A nanobody against human Toll-like receptor 5

The nanobody covers a patch of Toll-like receptor 5 (TLR5) where several helices meet a short stretch of strand and its neighbouring loops. The surface mixes acidic and basic side chains with exposed hydrophobic ones. All structures and binding effects described here come from computation, not measurement.

Target sequence: YKYDAYLCFSSKDFTWVQNALLKHLDTQYSDQNRFNLCFEERDFVPGENRIANIQDAIWNSRKIVCLVSRHFLRDGWCLEAFSYAQGRCLSDLNSALIMVVVGSLSQYQLMKHQSIRGFVQKQQYLRWPEDLQDVGWFLHKLSQQI

Starting nanobody: EVQLVESGGGLVQPGGSLRLSCAASGFTFSDYAMGWFRQAPGQEREFVALISWSGGSTDYSDSAKGRFTISRDNAKNTVYLQMNSLKPEDTGVYFCAATYYIYDSSGTYDYWGQGTQVTVSS

Predicted starting complex, target first:
Amino acid sequence: YKYDAYLCFSSKDFTWVQNALLKHLDTQYSDQNRFNLCFEERDFVPGENRIANIQDAIWNSRKIVCLVSRHFLRDGWCLEAFSYAQGRCLSDLNSALIMVVVGSLSQYQLMKHQSIRGFVQKQQYLRWPEDLQDVGWFLHKLSQQI
Amino acid sequence: EVQLVESGGGLVQPGGSLRLSCAASGFTFSDYAMGWFRQAPGQEREFVALISWSGGSTDYSDSAKGRFTISRDNAKNTVYLQMNSLKPEDTGVYFCAATYYIYDSSGTYDYWGQGTQVTVSS
């Protein structure tokens, strides 16, 4: 694989993704970091079809990390990417899709969205912590799943 | 339009107390963590306190611990900072801030208020 993980997130979440995840996980942000990550704002080919870039990122990455916020759920491209990544996971018989719930989203609110409903019903997701003091432990846990 | 409007600042003697309020509008308040920051003239803005979207988790700077209490009322779309045992070094402009995410105390916040002046002087 070209990448350890593709980070799929809404562009509205980018500042948080950069400060909370990329600065701690991505090798291009620090030599001390563990993973070669892919994300749209840096790694997509300008002018190429957006769905083609998403599909290439999914197939060229060992893991797919979907950062499911309210912004993600309102973005048709993010939901399409989630559905496409699920298709790859079923084909490979390998759980390559990691779902991370971000923000004050209840299970009831998540269940409203058909694209993610299977993961939500099985509670197959991580939740970004509400308590700042738990963020370090969460990053360690996420790193073990990548 | 998102608005965060601070109030409750003023002049107070050392050892006194103030309660700051920040009224929020233009976004779903209960989805956001809220913070208080302060800035003295010629200095960088510094973190004071953070409260999670539910109110279940709080964090404080070392200078605020034990003296300041952050709280929120999601029904009134308001966050508060109760400041007790005020010192001259607490003087500055106090800003309310909102972030959808919690990831560090000094981080980037999505929305900022205009600030309210707090002056601690005899």

Residues are numbered sequentially along each chain, not by an antibody scheme. In the starting model, Asp31 of the binder's CDR1 forms a salt bridge with target Arg70. CDR2 gathers around target Glu130, Asp131 and Leu132, while CDR3 residues 100 to 103 reach target residues including Trp16, Arg70 and Trp128. Each design is compared with the template, the best sequence up to that point.

The first design puts leucine in place of Ile102, leucine in place of Tyr103 and isoleucine in place of Ser105, and predicted binding is reduced. Leu102 keeps the backbone hydrogen bond to target Trp128 but no longer rests against Leu132, while Leu103 touches the same residues as the tyrosine. Binder positions 59 and 105 also lose touch with Leu132. Uncovering that hydrophobic side chain may be the cost, although no single mutation can be blamed. None is kept.

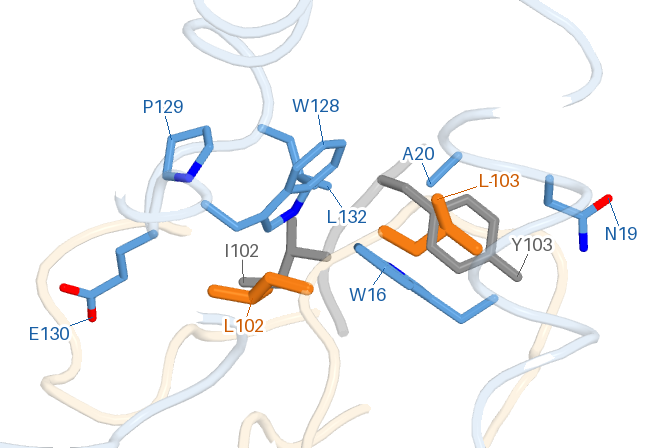
Leucine in place of Ile102 and of Tyr103, with old side chains gray, new ones orange and target residues, including Trp16, Trp128 and Leu132, blue. In every panel, a dashed line is a polar contact in that particular model; the text goes by what most predictions agree on, which may be fewer bonds.

With arginine in place of Ala98, valine in place of Thr99 and glutamate in place of Tyr100, predicted binding is essentially unchanged. Tyr100 lay against target Ser69, Arg70, Val102 and Gly103, hydrogen-bonding to the backbone there. Glu100 instead forms a salt bridge with target Arg70 and a hydrogen bond with His71, but sits near the like charge of Asp13, so gains and losses may cancel. Positions 98 and 99 make no steady contact, and the template stands.

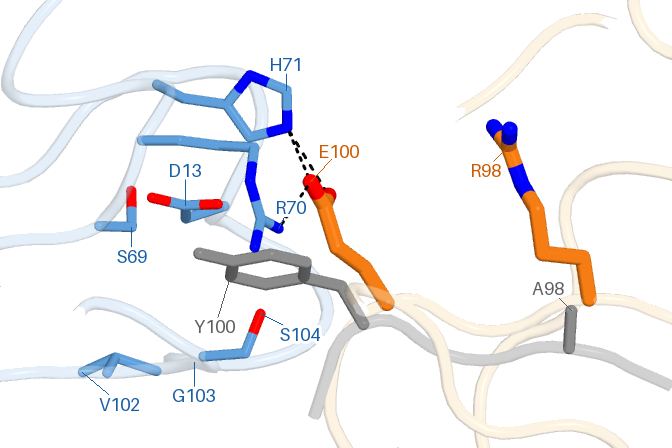
Glutamate in place of Tyr100 and arginine in place of Ala98, with target Asp13, Arg70 and His71.

Pairing glutamate in place of Tyr100 with tryptophan in place of Tyr103 also leaves predicted affinity about level. Both new side chains only graze the target, and Trp103 lacks the tyrosine's packing against target Trp16, Asn19 and Ala20. The contacts do not explain why this costs so little. The pair is not carried forward.

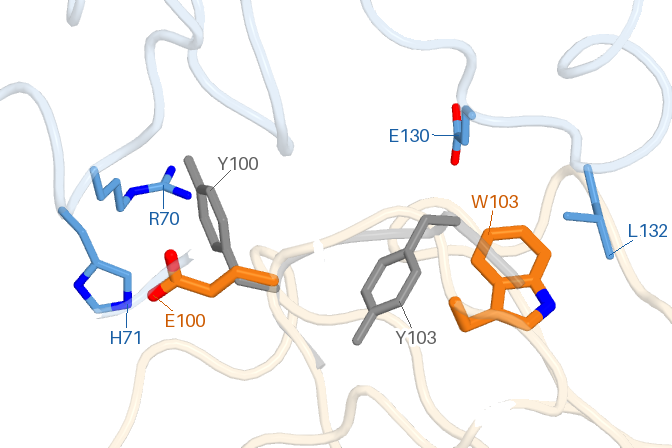
Glutamate in place of Tyr100 and tryptophan in place of Tyr103, with the old binder laid onto the new pose beside target Arg70, His71 and Leu132.

Valine in place of Thr99, glutamate in place of Tyr100 and leucine in place of Tyr103 together give a slight predicted gain. Glu100 trades the aromatic packing for a hydrogen bond to target His71, again near Asp13. Leu103 holds target Trp16 and Ala20 but not Asn19, Val99 makes no steady contact, and binder Tyr101 newly meets target Gly103. No contact clearly accounts for the small benefit. This design becomes the template.

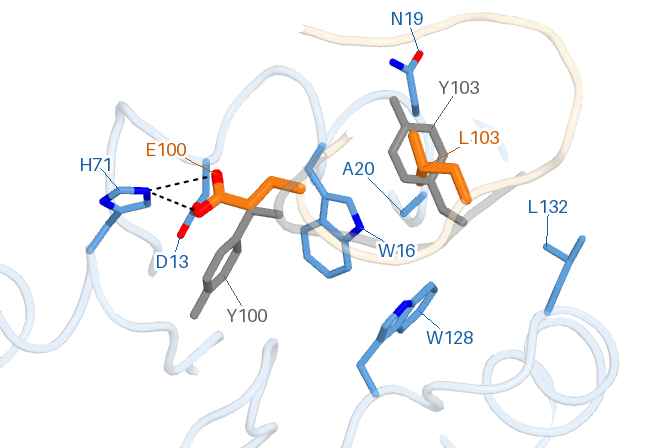
Glutamate in place of Tyr100 and leucine in place of Tyr103, with target Asp13, Trp16, Ala20 and His71.

Next come arginine in place of Ile102 and tyrosine in place of Leu103, and the modelled interface improves. Arg102 preserves the backbone bond to target Trp128 and lies against Leu132, presumably through its aliphatic stem, but gives up contact with Glu130. Tyr103 covers target Asn19 and Ala20, where leucine covered Trp16 and Ala20, and binder Asp31 gains packing against Arg70. Either mutation could be responsible, and both enter the template.

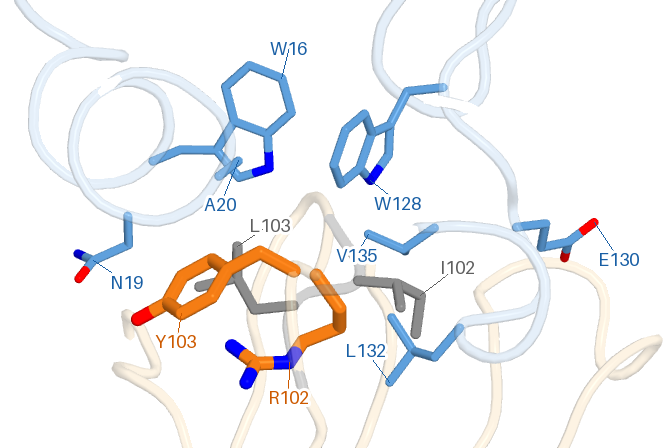
Arginine in place of Ile102 and tyrosine in place of Leu103, with target Asn19, Ala20, Trp128 and Leu132.

Glutamine in place of Asp31 and threonine in place of Glu100 bring a large predicted loss. Asp31 had a salt bridge to target Arg70 and a hydrogen bond to target Ser104, and Glu100 bonded to His71. The mutant cannot be placed reliably, so its contacts are unknown. Removing both acids near Arg70 is a plausible cause, and the template retains them.

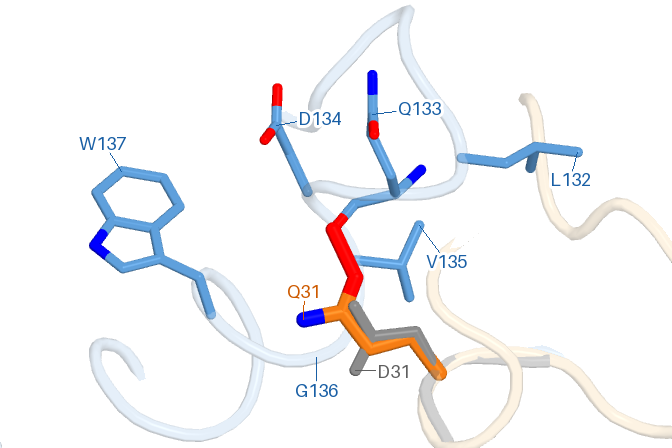
Glutamine in place of Asp31, with the old binder laid onto the new pose beside target Leu132, Gln133 and Trp137.

For isoleucine in place of Arg102 with glycine in place of Asp104, predicted affinity is far lower. Again the model settles on no trustworthy pose. Binder Asp104 only brushed target Leu132, so its contacts offer little explanation. Since earlier templates accommodate Ile102, suspicion falls on the glycine, which may leave CDR3 too flexible. The design is set aside.

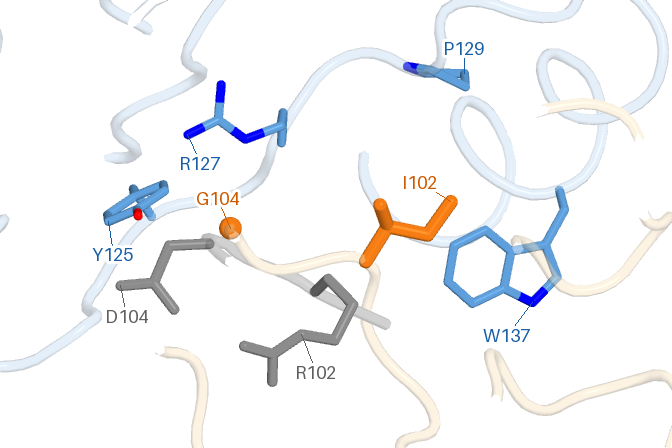
Isoleucine in place of Arg102 and glycine in place of Asp104, with the old binder laid onto the new pose beside target Tyr125, Arg127 and Trp137.

When isoleucine in place of Arg102 comes with aspartate in place of Ser30, the predicted effect is positive. Ile102 makes the same contacts with target Trp128 and Leu132 as arginine, and Asp30, like serine, only skims target Ser104. Binder Tyr103 gains a hydrogen bond to Asn19, but the contacts otherwise say little about the gain. Both mutations join the template, and the result strengthens the suspicion about glycine at 104.

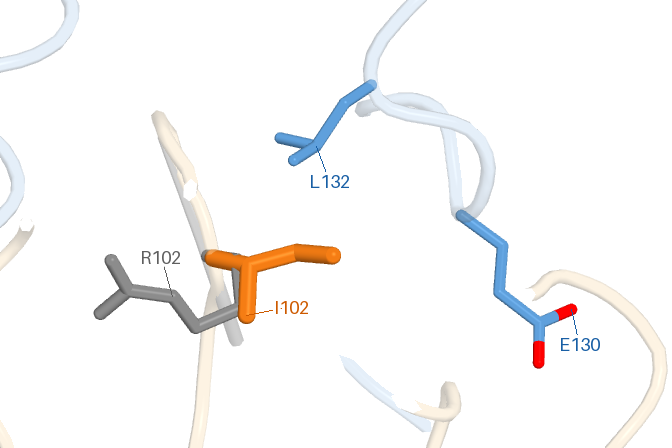
Isoleucine in place of Arg102, with target Glu130 and Leu132.

Serine in place of Asp30, threonine in place of Ser57 and tyrosine in place of Asp59 produce a slight predicted loss. Thr57 sits against target Asp131 as serine did. Tyr59 adds hydrogen bonds to Asp131 and the Leu132 backbone and packs against Leu132, which the aspartate hardly reached. These richer contacts do not explain the result. Losing Asp30 may matter despite its marginal contact, and the template stays as it is.

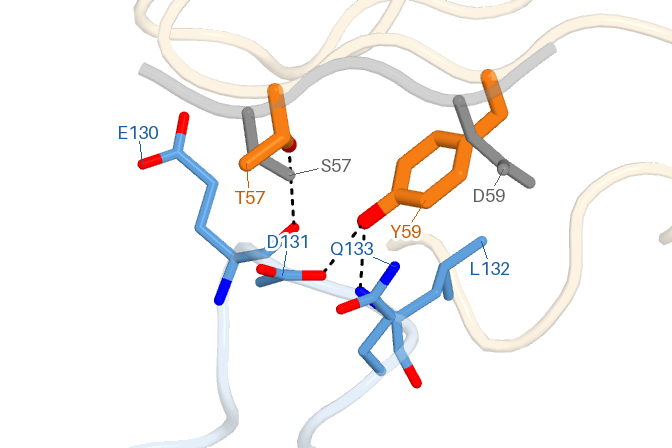
Tyrosine in place of Asp59 and threonine in place of Ser57, with target Asp131, Leu132 and Gln133.

With tyrosine in place of Ala33, leucine in place of Asp59 and alanine in place of Ser105, predicted binding is improved. Ala33 had no steady contact, whereas Tyr33 hydrogen-bonds to the backbone of target Glu130 and lies against Glu130 and Leu132. Leu59 meets target Gln133 and removes a negative charge near an acidic loop. Position 105 still only grazes Leu132, and binder Tyr103 loses its bond to Asn19. Filling the space at 33 seems the likeliest contribution, though it is not isolated. All three are carried forward.

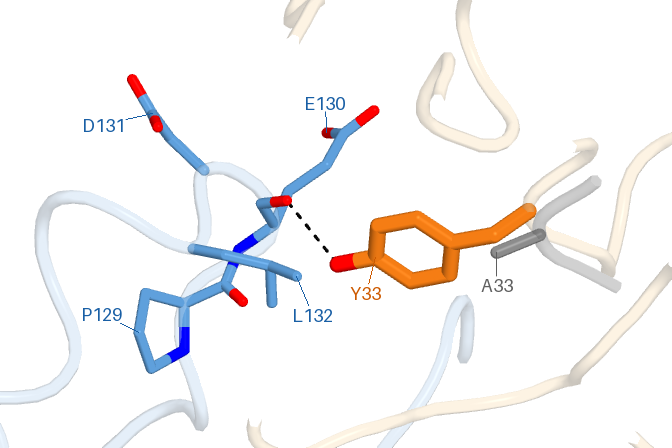
Tyrosine in place of Ala33, with target Pro129, Glu130, Asp131 and Leu132.

Serine in place of Asp31, tried alone, has a roughly neutral predicted effect. Serine keeps the hydrogen bond to target Ser104 but gives up the salt bridge and packing with Arg70, and binder Leu59 slips off Gln133. That salt bridge appears dispensable here, perhaps because binder Glu100 remains nearby. The template keeps Asp31.

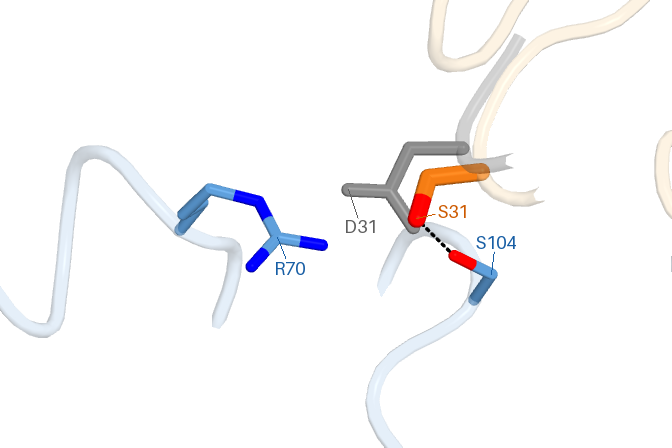
Serine in place of Asp31, with target Arg70 and Ser104.

Methionine in place of Ile102 and glutamate in place of Ser106 leave predicted binding about the same. Met102 reproduces the backbone bond to target Trp128 and the contact with Leu132, as another hydrophobic chain might. Position 106 stays clear of the target, while binder Tyr103 picks up target Trp16. Neither mutation is adopted.

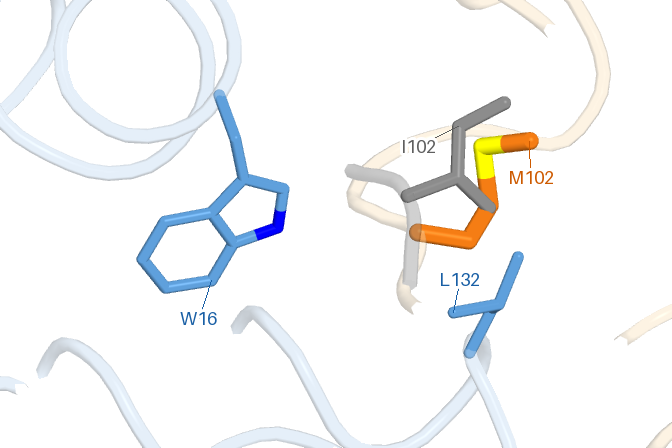
Methionine in place of Ile102, with target Trp16 and Leu132.

Glutamine in place of Gly107 and glutamate in place of Thr108 yield no clear predicted gain or loss. Neither position engages the target before or after. Contacts shift elsewhere and may offset one another: binder Tyr101, for example, loses its hydrogen bond to target Asp13 and gains one to the Arg70 backbone. The template is retained.

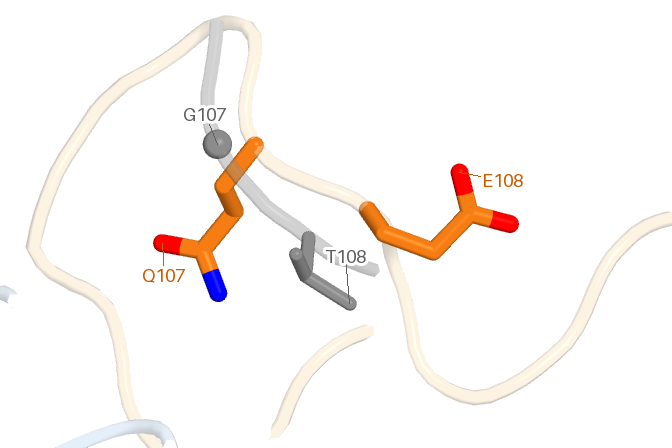
Glutamine in place of Gly107 and glutamate in place of Thr108, with no target residue close enough to draw.

With only glutamate in place of Ser106, predicted affinity hardly moves. Neither side chain has a lasting contact with TLR5. Binder Tyr101 gains a hydrogen bond to target Ser69, while Leu59 loses target Gln133. The mutation is left out.

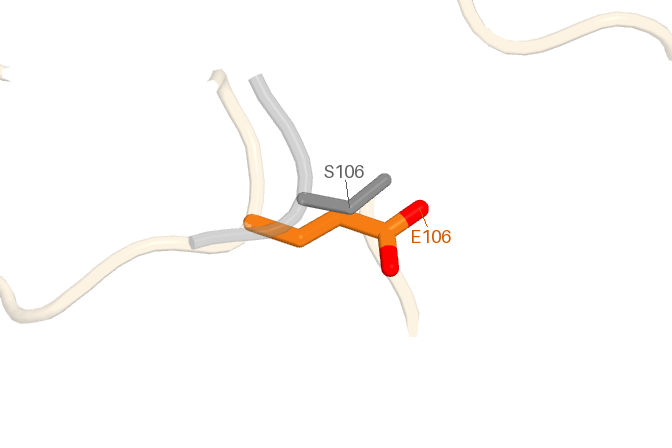
Glutamate in place of Ser106, with no target residue within drawing range.

The best design overall is the template that introduces Tyr33, and its predicted binding is greatly improved over the start. It differs from the starting nanobody by Asp30, Tyr33, Leu59, Val99, Glu100 and Ala105, and its interface is modelled with confidence.

Final nanobody: EVQLVESGGGLVQPGGSLRLSCAASGFTFDDYYMGWFRQAPGQEREFVALISWSGGSTLYSDSAKGRFTISRDNAKNTVYLQMNSLKPEDTGVYFCAAVEYIYDASGTYDYWGQGTQVTVSS

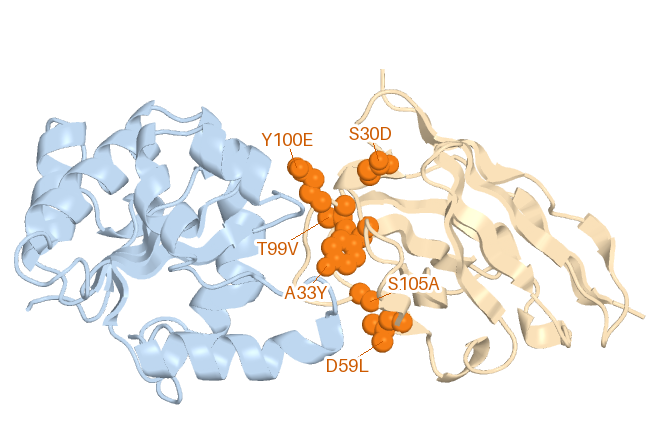
The whole final complex, with the target pale blue, the binder pale orange and side chains that differ from the start as orange spheres.

The predictions favor a binder that encloses the target stretch from Glu130 to Gln133. Small hydroxyl side chains at binder positions 52, 54 and 57 hydrogen-bond to Glu130 and Asp131, with Trp53 packed alongside. Binder Tyr33, Leu50 and Ile102 cover Leu132, and Leu59 touches Gln133. Position 102 suits a side chain that reaches Leu132 while its backbone bonds to target Trp128, as isoleucine, methionine and arginine all do. Binder Tyr101 supplies an aromatic ring and a hydrogen bond at target Trp16 and Asp13, and Tyr103 lies against target Asn19, Ala20, Trp128 and Val135 while bonding to His24.

Near target Arg70 the models favor acidic side chains, with binder Asp31 and Glu100 both forming salt bridges, although serine is tolerated at 31. They argue against removing both acids together and, less directly, against glycine at binder position 104 or uncovering Leu132. The mutations tried at binder positions 106 to 108 offer no predicted benefit.